User: The target is the formate dehydrogenase family accessory protein FdhD from Clostridia.

Target sequence: MGRDGICRTEQEQVLCELHMKVQVSHAYSFSVVCIPEYLPELILGRLLTSGLISSADDVEEIRIDSSLKTADAILKEPLPAVNAPEPPAPIPWSPSQIFSLADRFSGGMPLHSQTFATHSCFLAREDRLLFQCEDIGRHNAVDKAVGYALRRGIPLGSCILYSSGRAPADMVLKAIRAGIPVFASKASPTAEAISLARQYHLTLICAARRDRMKLFAGAPWTSHP

Starting binder: MPERTYNLTEEEGRRVAEAVLELLNGNIEFELRRDERGRPYIPMTLPDDEEHEAIVAAVRASR

Predicted structure:
């Protein structure tokens, strides 16, 4: 039961949380409070979305100690500074792709339906849903999706990411650092997020529901009747 | 704030969206709807002002 992200008392189902400390090559550390699923993906994705690596090949090893609630991410070469973000190359996209992801979210997520305490993230490529997950934090869900792609050699530059969570500038920056050209959110952006998306030519879609959306930045859709 | 909804083809909508984003730093709200025969169309809601009307008119005229 704990491994499905649900803890049970005698009277209720509630969300389980893991407090984990992650050490990065003895130079950096961070803490995460998350659902204990997709932990290697979360760590690997966070390294990319924080600019600490440029690709999965920069990582020598990820060790997770469940009993101590710790992890070690060993980089092949310690980087002296966080990587500068680069504009992702645009890809074709259609409104129906975004509406489809929003509709799938509206159909209910397992942990959210039971607890109402999670955010979801969907990763899609070429009209196919490749990955979906839930987490306590919206940032964790995005990092898990990014890490999933990294571990499987999926080209993030051809992906669409849909998040149920708010889209402030730091969330938009994650998508940019991951090289994801289309970022959609069910929720609203901030003005700073819109400015950042325009600066880096990220396609930013927000208030994305099964039947409506707002396009704030990037390239308009391409027609595929 | 006054708004106007335009029933655009998908290609007209794409071109209008491009101009609004590039020239006006605006945002584009749109929906997916179906007519009485079940055919899809995309109503696009924009501010009801001269700048947006001119963009829509220019896109329609340049077919």
């Amino acid at each position: 039961m704990g491994r499905d992200g649900i803890c049970r008392t005698e009277q209720e189902q509630v969300l389980c949380e893991l407090h984990m400390k992650v050490q990065v090559s003895h130079a950096y550390s961070f803490s995460v409070v998350c659902i204990p699923e997709y932990l290697p993906e979360l760590i690997l994705g966070r390294l990319l979305t924080s600019g600490l690596i440029s690709s999965a090949d920069d990582v020598e090893e990820i060790r997770i100690d469940s009993s101590l609630k710790t992890a070690d991410a060993i980089l092949k070469e310690p980087l002296p500074a966080v990587n500068a973000p680069e504009p992702p190359a645009p890809i074709p996209w259609s409104p129906s792709q975004i509406f489809s992801l929003a509709d799938r979210f509206s159909g209910g997520m397992p942990l959210h339906s039971q607890t109402f305490a999670t955010h979801s993230c969907f990763l899609a490529r070429e009209d196919r849903l490749l990955f979906q997950c839930e987490d306590i934090g919206r940032h964790n869900a995005v990092d898990k999706a990014v890490g999933y792609a990294l571990r499987r050699g999926i080209p993030l530059g051809s992906c669409i990411l849909y998040s149920s969570g708010r889209a402030p500038a730091d969330m938009v920056l994650k998508a940019i650092r991951a090289g994801i050209p289309v970022f959609a959110s069910k929720a609203s952006p901030t003005a700073e997020a819109i400015s950042l998306a325009r600066q880096y030519h990220l396609t930013l879609i927000c208030a994305a529901r099964r039947d409506r959306m707002k396009l704030f930045a990037g390239a308009p859709w391409t027609s595929h009747p | 704030m006054p708004e106007r909804t335009y029933n655009l083809t998908e290609e007209e909508g794409r071109r209008v969206a491009e101009a609004v984003l590039e020239l006006l730093n605006g945002n584009i709200e749109f929906e997916l709807r179906r007519d009485e025969r079940g055919r899809p169309y995309i109503p696009m809601t924009l501010p009801d002002d001269e700048e947006h009307e001119a963009i829509v008119a220019a896109v329609r005229a340049s077919r």

Every structure and binding outcome here is predicted by computation rather than measured.

What does R14P in the binder mean for target engagement?

Advisor: Far weaker engagement is predicted. R14, in the binder's first helix, lies against target P220, W221 and T222, whereas the mutant cannot be placed reliably on the target. Proline probably both removes that packing and disrupts the helix.

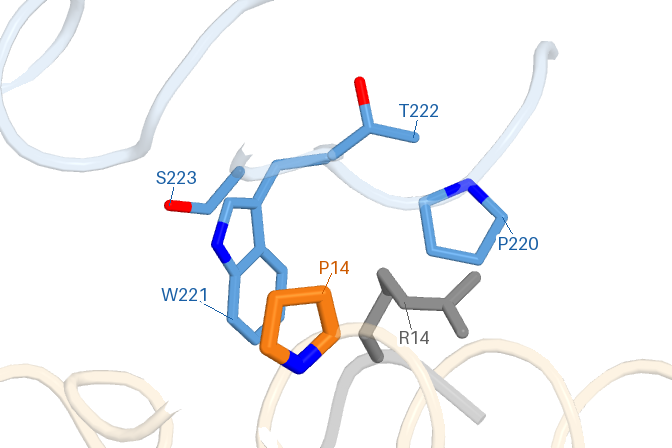
R14P beside target P220, W221, T222 and S223, with the old side chain gray, the new one orange and target residues blue. Here and below, any dashes link polar atoms that lie close in one sampled model; a bond that most other predictions lack is treated as absent in the text.

User: How does L21V alter recognition of the target?

Advisor: Predicted recognition worsens. From the same helix, L21 reaches target L215, F216 and A217. Valine keeps two of these contacts but loses F216, suggesting it is too short to cover this hydrophobic patch.

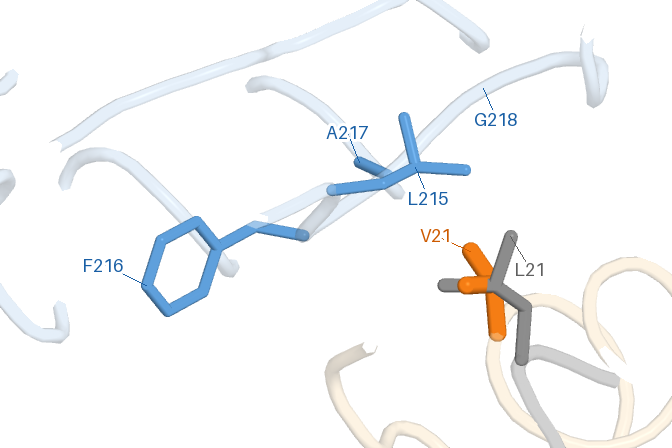
L21V with target L215, F216, A217 and G218.

User: Could E10L weaken the interaction?

Advisor: Unlikely; it is predicted to strengthen it greatly. E10, in the first helix, rests against target S223. L10 instead meets target P225 and makes a backbone hydrogen bond to W221. An uncharged side chain may settle more easily beside these rings, helping the backbone approach. The E10L mutant becomes the working design.

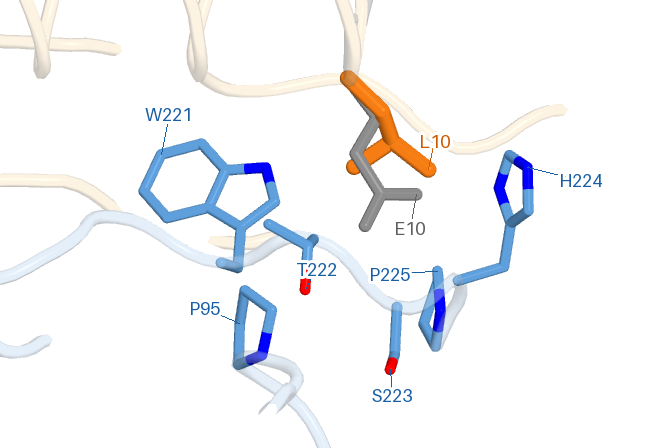
E10L with target P95, W221, S223 and P225.

User: Is the A17Y mutant a weaker or stronger partner?

Advisor: Much weaker, the predictions suggest. A17, in the first helix, sits against target W221. Tyrosine adds target L215 and P220 and a hydrogen bond to the G218 backbone, but the binder shifts. Although its L10 gains contacts, its L21 leaves target L215 and F216, and its N25 loses a hydrogen bond to target R198. The large ring probably fits only by displacing the helix.

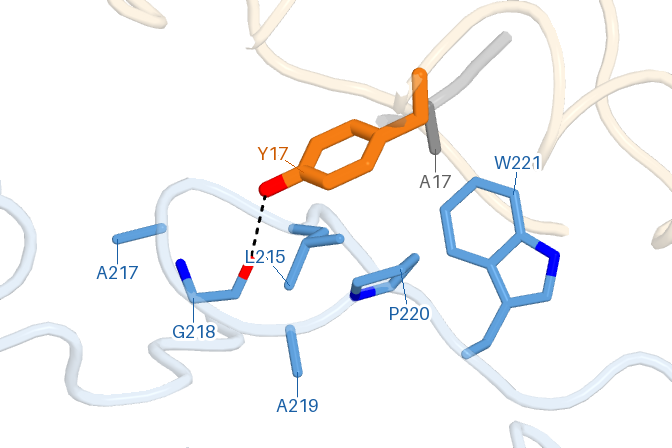
A17Y with target L215, G218, P220 and W221.

User: Assume R14M is introduced. Is binding predicted to drop?

Advisor: Yes, it is predicted to drop sharply. Of arginine's target partners, P220, W221 and T222, methionine keeps only P220, and the binder docks differently. Methionine suits helices, so the arginine side chain itself seems to matter.

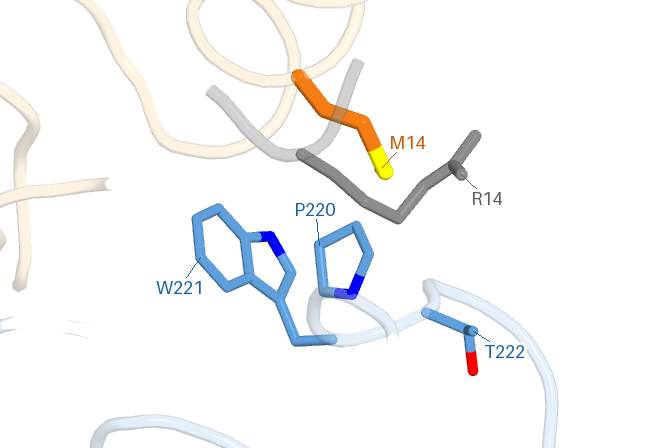
R14M with target P220, W221 and T222.

User: Predict the consequence of L32F for engagement.

Advisor: Weaker engagement is expected. In the working design, loop residue L32 touches target F99 and P225. Phenylalanine contacts target W93, P95, F99, M213 and W221, and pairs its backbone with M213. However, the binder moves, and its A17, E18 and L21 lose target W221, P220 and L215, respectively. The local gains seem to come at the helix's expense.

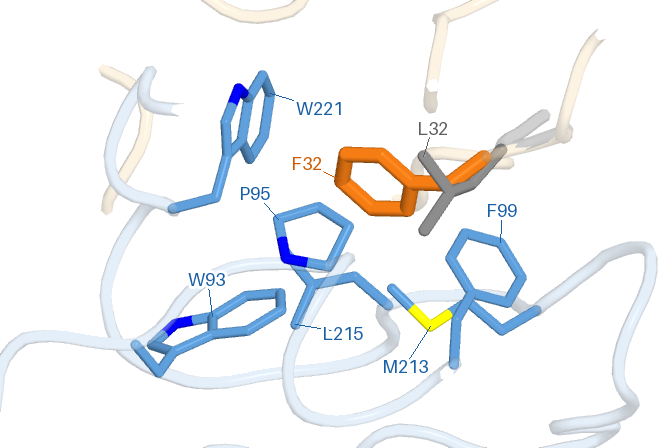
L32F with target W93, P95, F99, M213 and W221, the old binder overlaid on the new pose.

User: What does L21M do to recognition?

Advisor: Modelled recognition becomes much worse. L21 covers target L215 and F216 in the working design, while methionine only grazes P220. The binder shifts, losing packing at its A17 and E18 and the bond from its N25 to target R198. Together with L21V, this suggests that the site needs leucine's shape as well as its hydrophobicity.

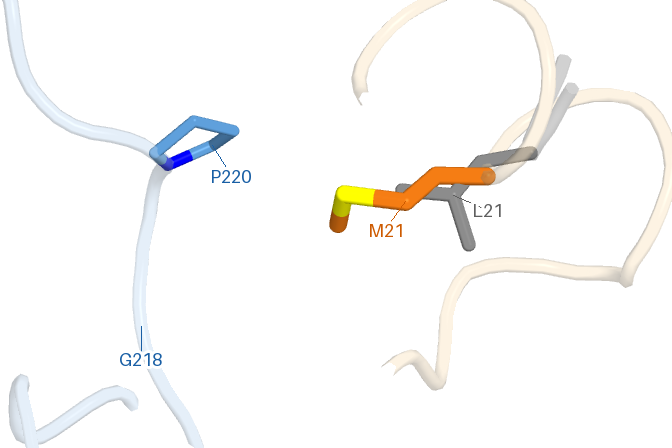
L21M with target G218 and P220, the old binder overlaid on the new pose.

User: Could E29Y weaken the interaction?

Advisor: Yes, it is predicted to weaken it greatly. In the working design, strand residue E29 forms a salt bridge with target R212 and lies along K214. Tyrosine trades these for target F216, and the binder shifts, losing contacts at its L21 and N25. A negative charge probably helps align the strand with the two basic residues.

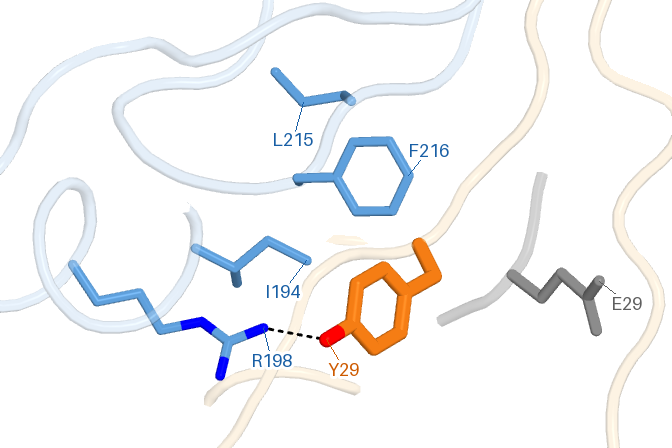
E29Y with target I194, R198, L215 and F216, the old binder overlaid on the new pose.

User: Does G13N make a weaker or stronger partner?

Advisor: A weaker one, by prediction. G13, in the first helix, hardly reaches target W221. Asparagine presses against that ring, while binder L10 swaps its hydrogen bond to W221 for packing and binder I42 moves from W221 to target P95. The added bulk may disturb the fit around the tryptophan.

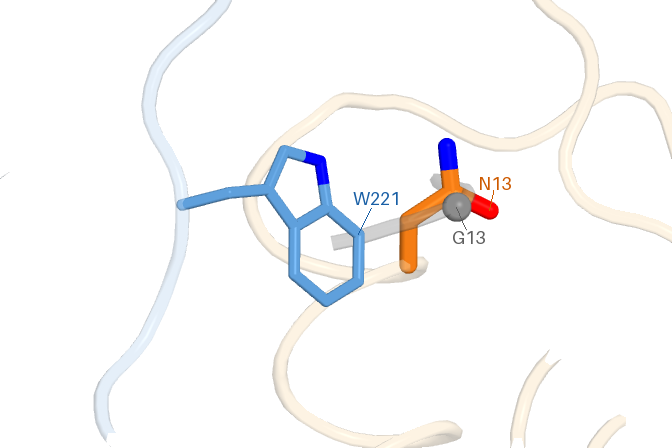
G13N with target W221.

User: With E31V, is binding predicted to fall?

Advisor: Yes, a fall is predicted. Loop residue E31 both touches target R212 and forms a salt bridge with it. Valine preserves the contact but cannot pair charges, which likely explains the loss.

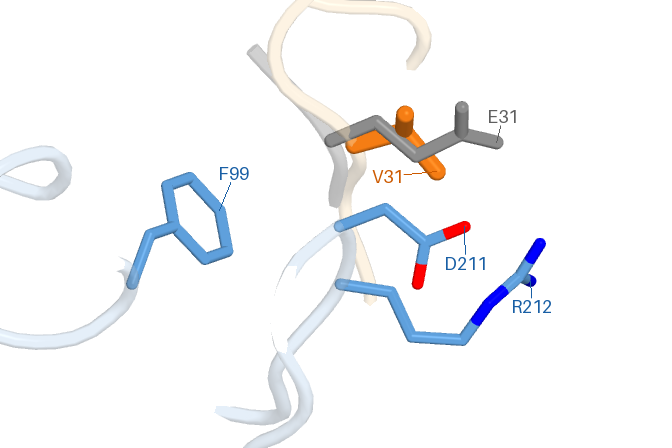
E31V with target F99, D211 and R212.

User: What is the consequence of I42V for engagement?

Advisor: Essentially no change is predicted. Both side chains reach target W221 from a binder strand, so isoleucine's extra carbon appears dispensable. The working design keeps I42.

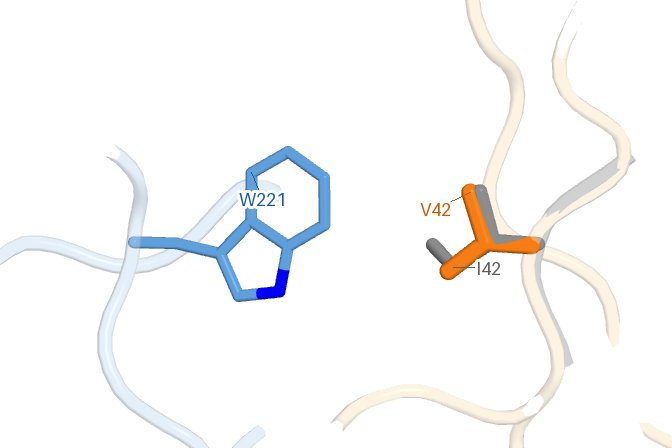
I42V with target W221.

User: How does L32P alter recognition?

Advisor: Predicted recognition worsens severely. Leucine's contacts with target F99 and P225 give way to P95, M213 and W221, plus a backbone hydrogen bond with M213, and the binder adopts a different pose. Proline may constrain the loop unfavorably. As with L32F, new local contacts do not ensure a better overall fit.

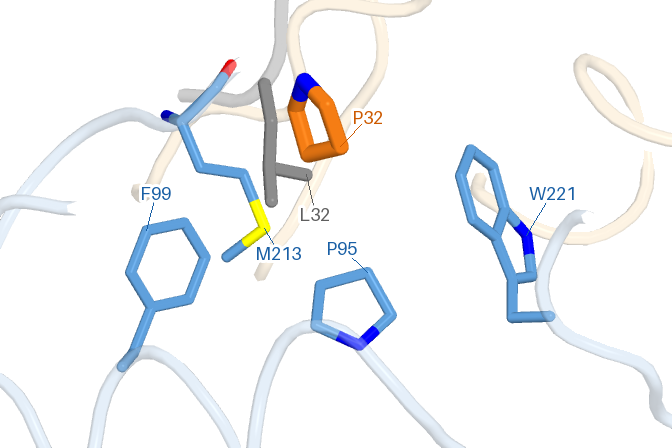
L32P with target P95, F99, M213 and W221, the old binder overlaid on the new pose.

User: Might I28V weaken the interaction?

Advisor: Probably not; it is predicted to strengthen it. Either residue pairs its strand backbone with target L215. Elsewhere, binder E11 gains a hydrogen bond to target S223, and binder A17 picks up target P220 as binder R14 releases it. The smaller side chain may let the helix settle differently, though the contacts at position 28 do not explain the gain. I28V joins E10L in the working design.

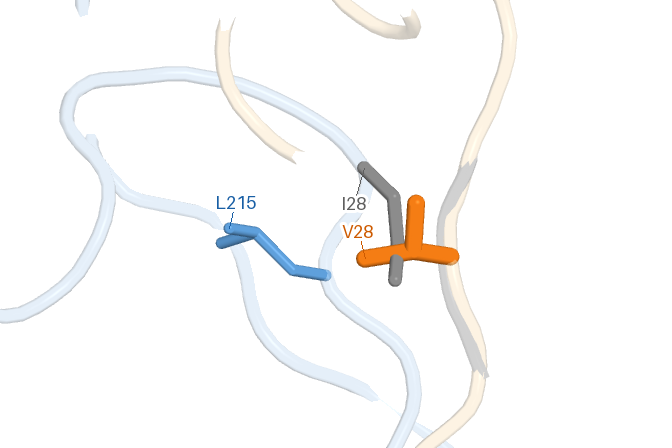
I28V with target L215.

User: Is the P40E mutant a weaker or stronger partner?

Advisor: Apparently neither, in the predictions. Neither residue at this strand position makes lasting contact with the target, which may be why the charge is tolerated. P40 stays.

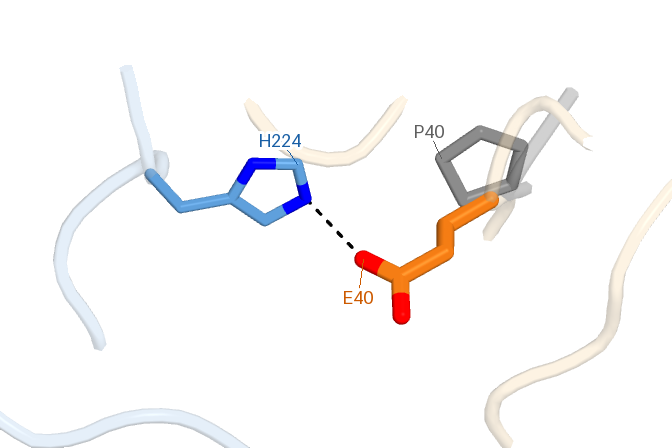
P40E with target H224.

User: Suppose E53R is introduced. Is binding predicted to drop?

Advisor: No, it is predicted to stay about level. This position in the second helix has no stable target contact with either charge, so the reversal probably goes unfelt at the interface. E53 stays.

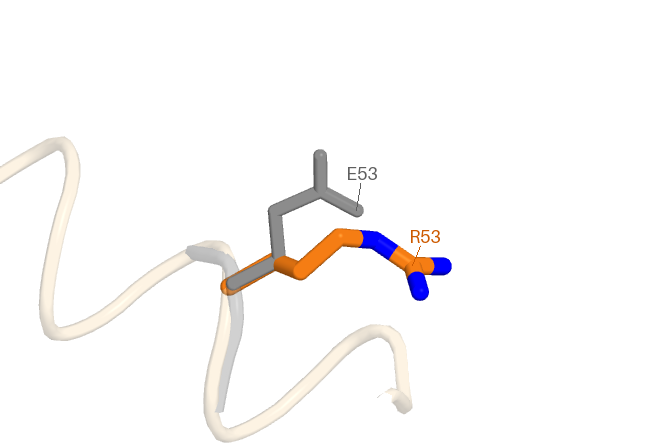
E53R, with no target residue near enough to draw.

User: Predict the effect of N27I on engagement.

Advisor: Similar engagement is expected. Both residues lean on target F216 from a binder loop, so extra hydrophobicity seems to add little. Binder V28 gains packing with target L215, and target P220 passes from binder A17 back to R14. The substitution is not kept.

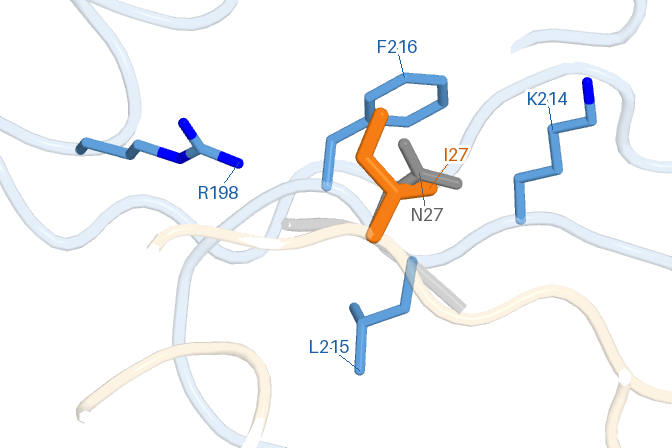
N27I with target R198, K214, L215 and F216.

User: Which design is best overall?

Advisor: E10L+I28V is predicted to bind far better than the start, with a confidently modelled interface.

Its sequence: MPERTYNLTLEEGRRVAEAVLELLNGNVEFELRRDERGRPYIPMTLPDDEEHEAIVAAVRASR

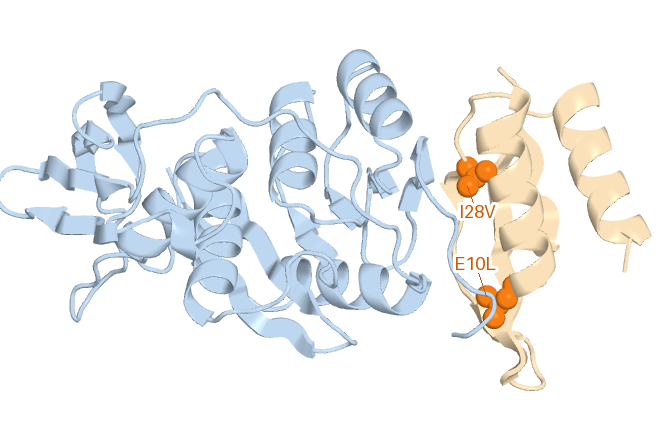
The whole final complex, with the target pale blue, the binder pale orange and the E10L+I28V side chains as orange spheres.

User: What does this target want from a binder?

Advisor: The predictions favor a helix fitted closely around target P220 and W221. On the binder, that means leucine over glutamate at 10, arginine at 14, and small residues at 13 and 17. Leucine at 21 covers target L215 and F216 better than valine or methionine does.

They also favor a strand whose V28 and F30 pair backbones with target L215 and M213, with acidic residues at binder 29 and 31 facing target R212 and leucine at binder 32 against target F99. Binder F30 also packs against target P95 and W221, and the backbones of binder N25 and G26 bond to target R198, though these three binder positions are untested.

The substitutions tried at binder 27, 40, 42 and 53 make little predicted difference. The predictions argue against proline at 14 or 32, methionine at 14, removing the charges at 29 or 31, and extra bulk at 13, 17 or 32, which adds local contacts while disturbing others.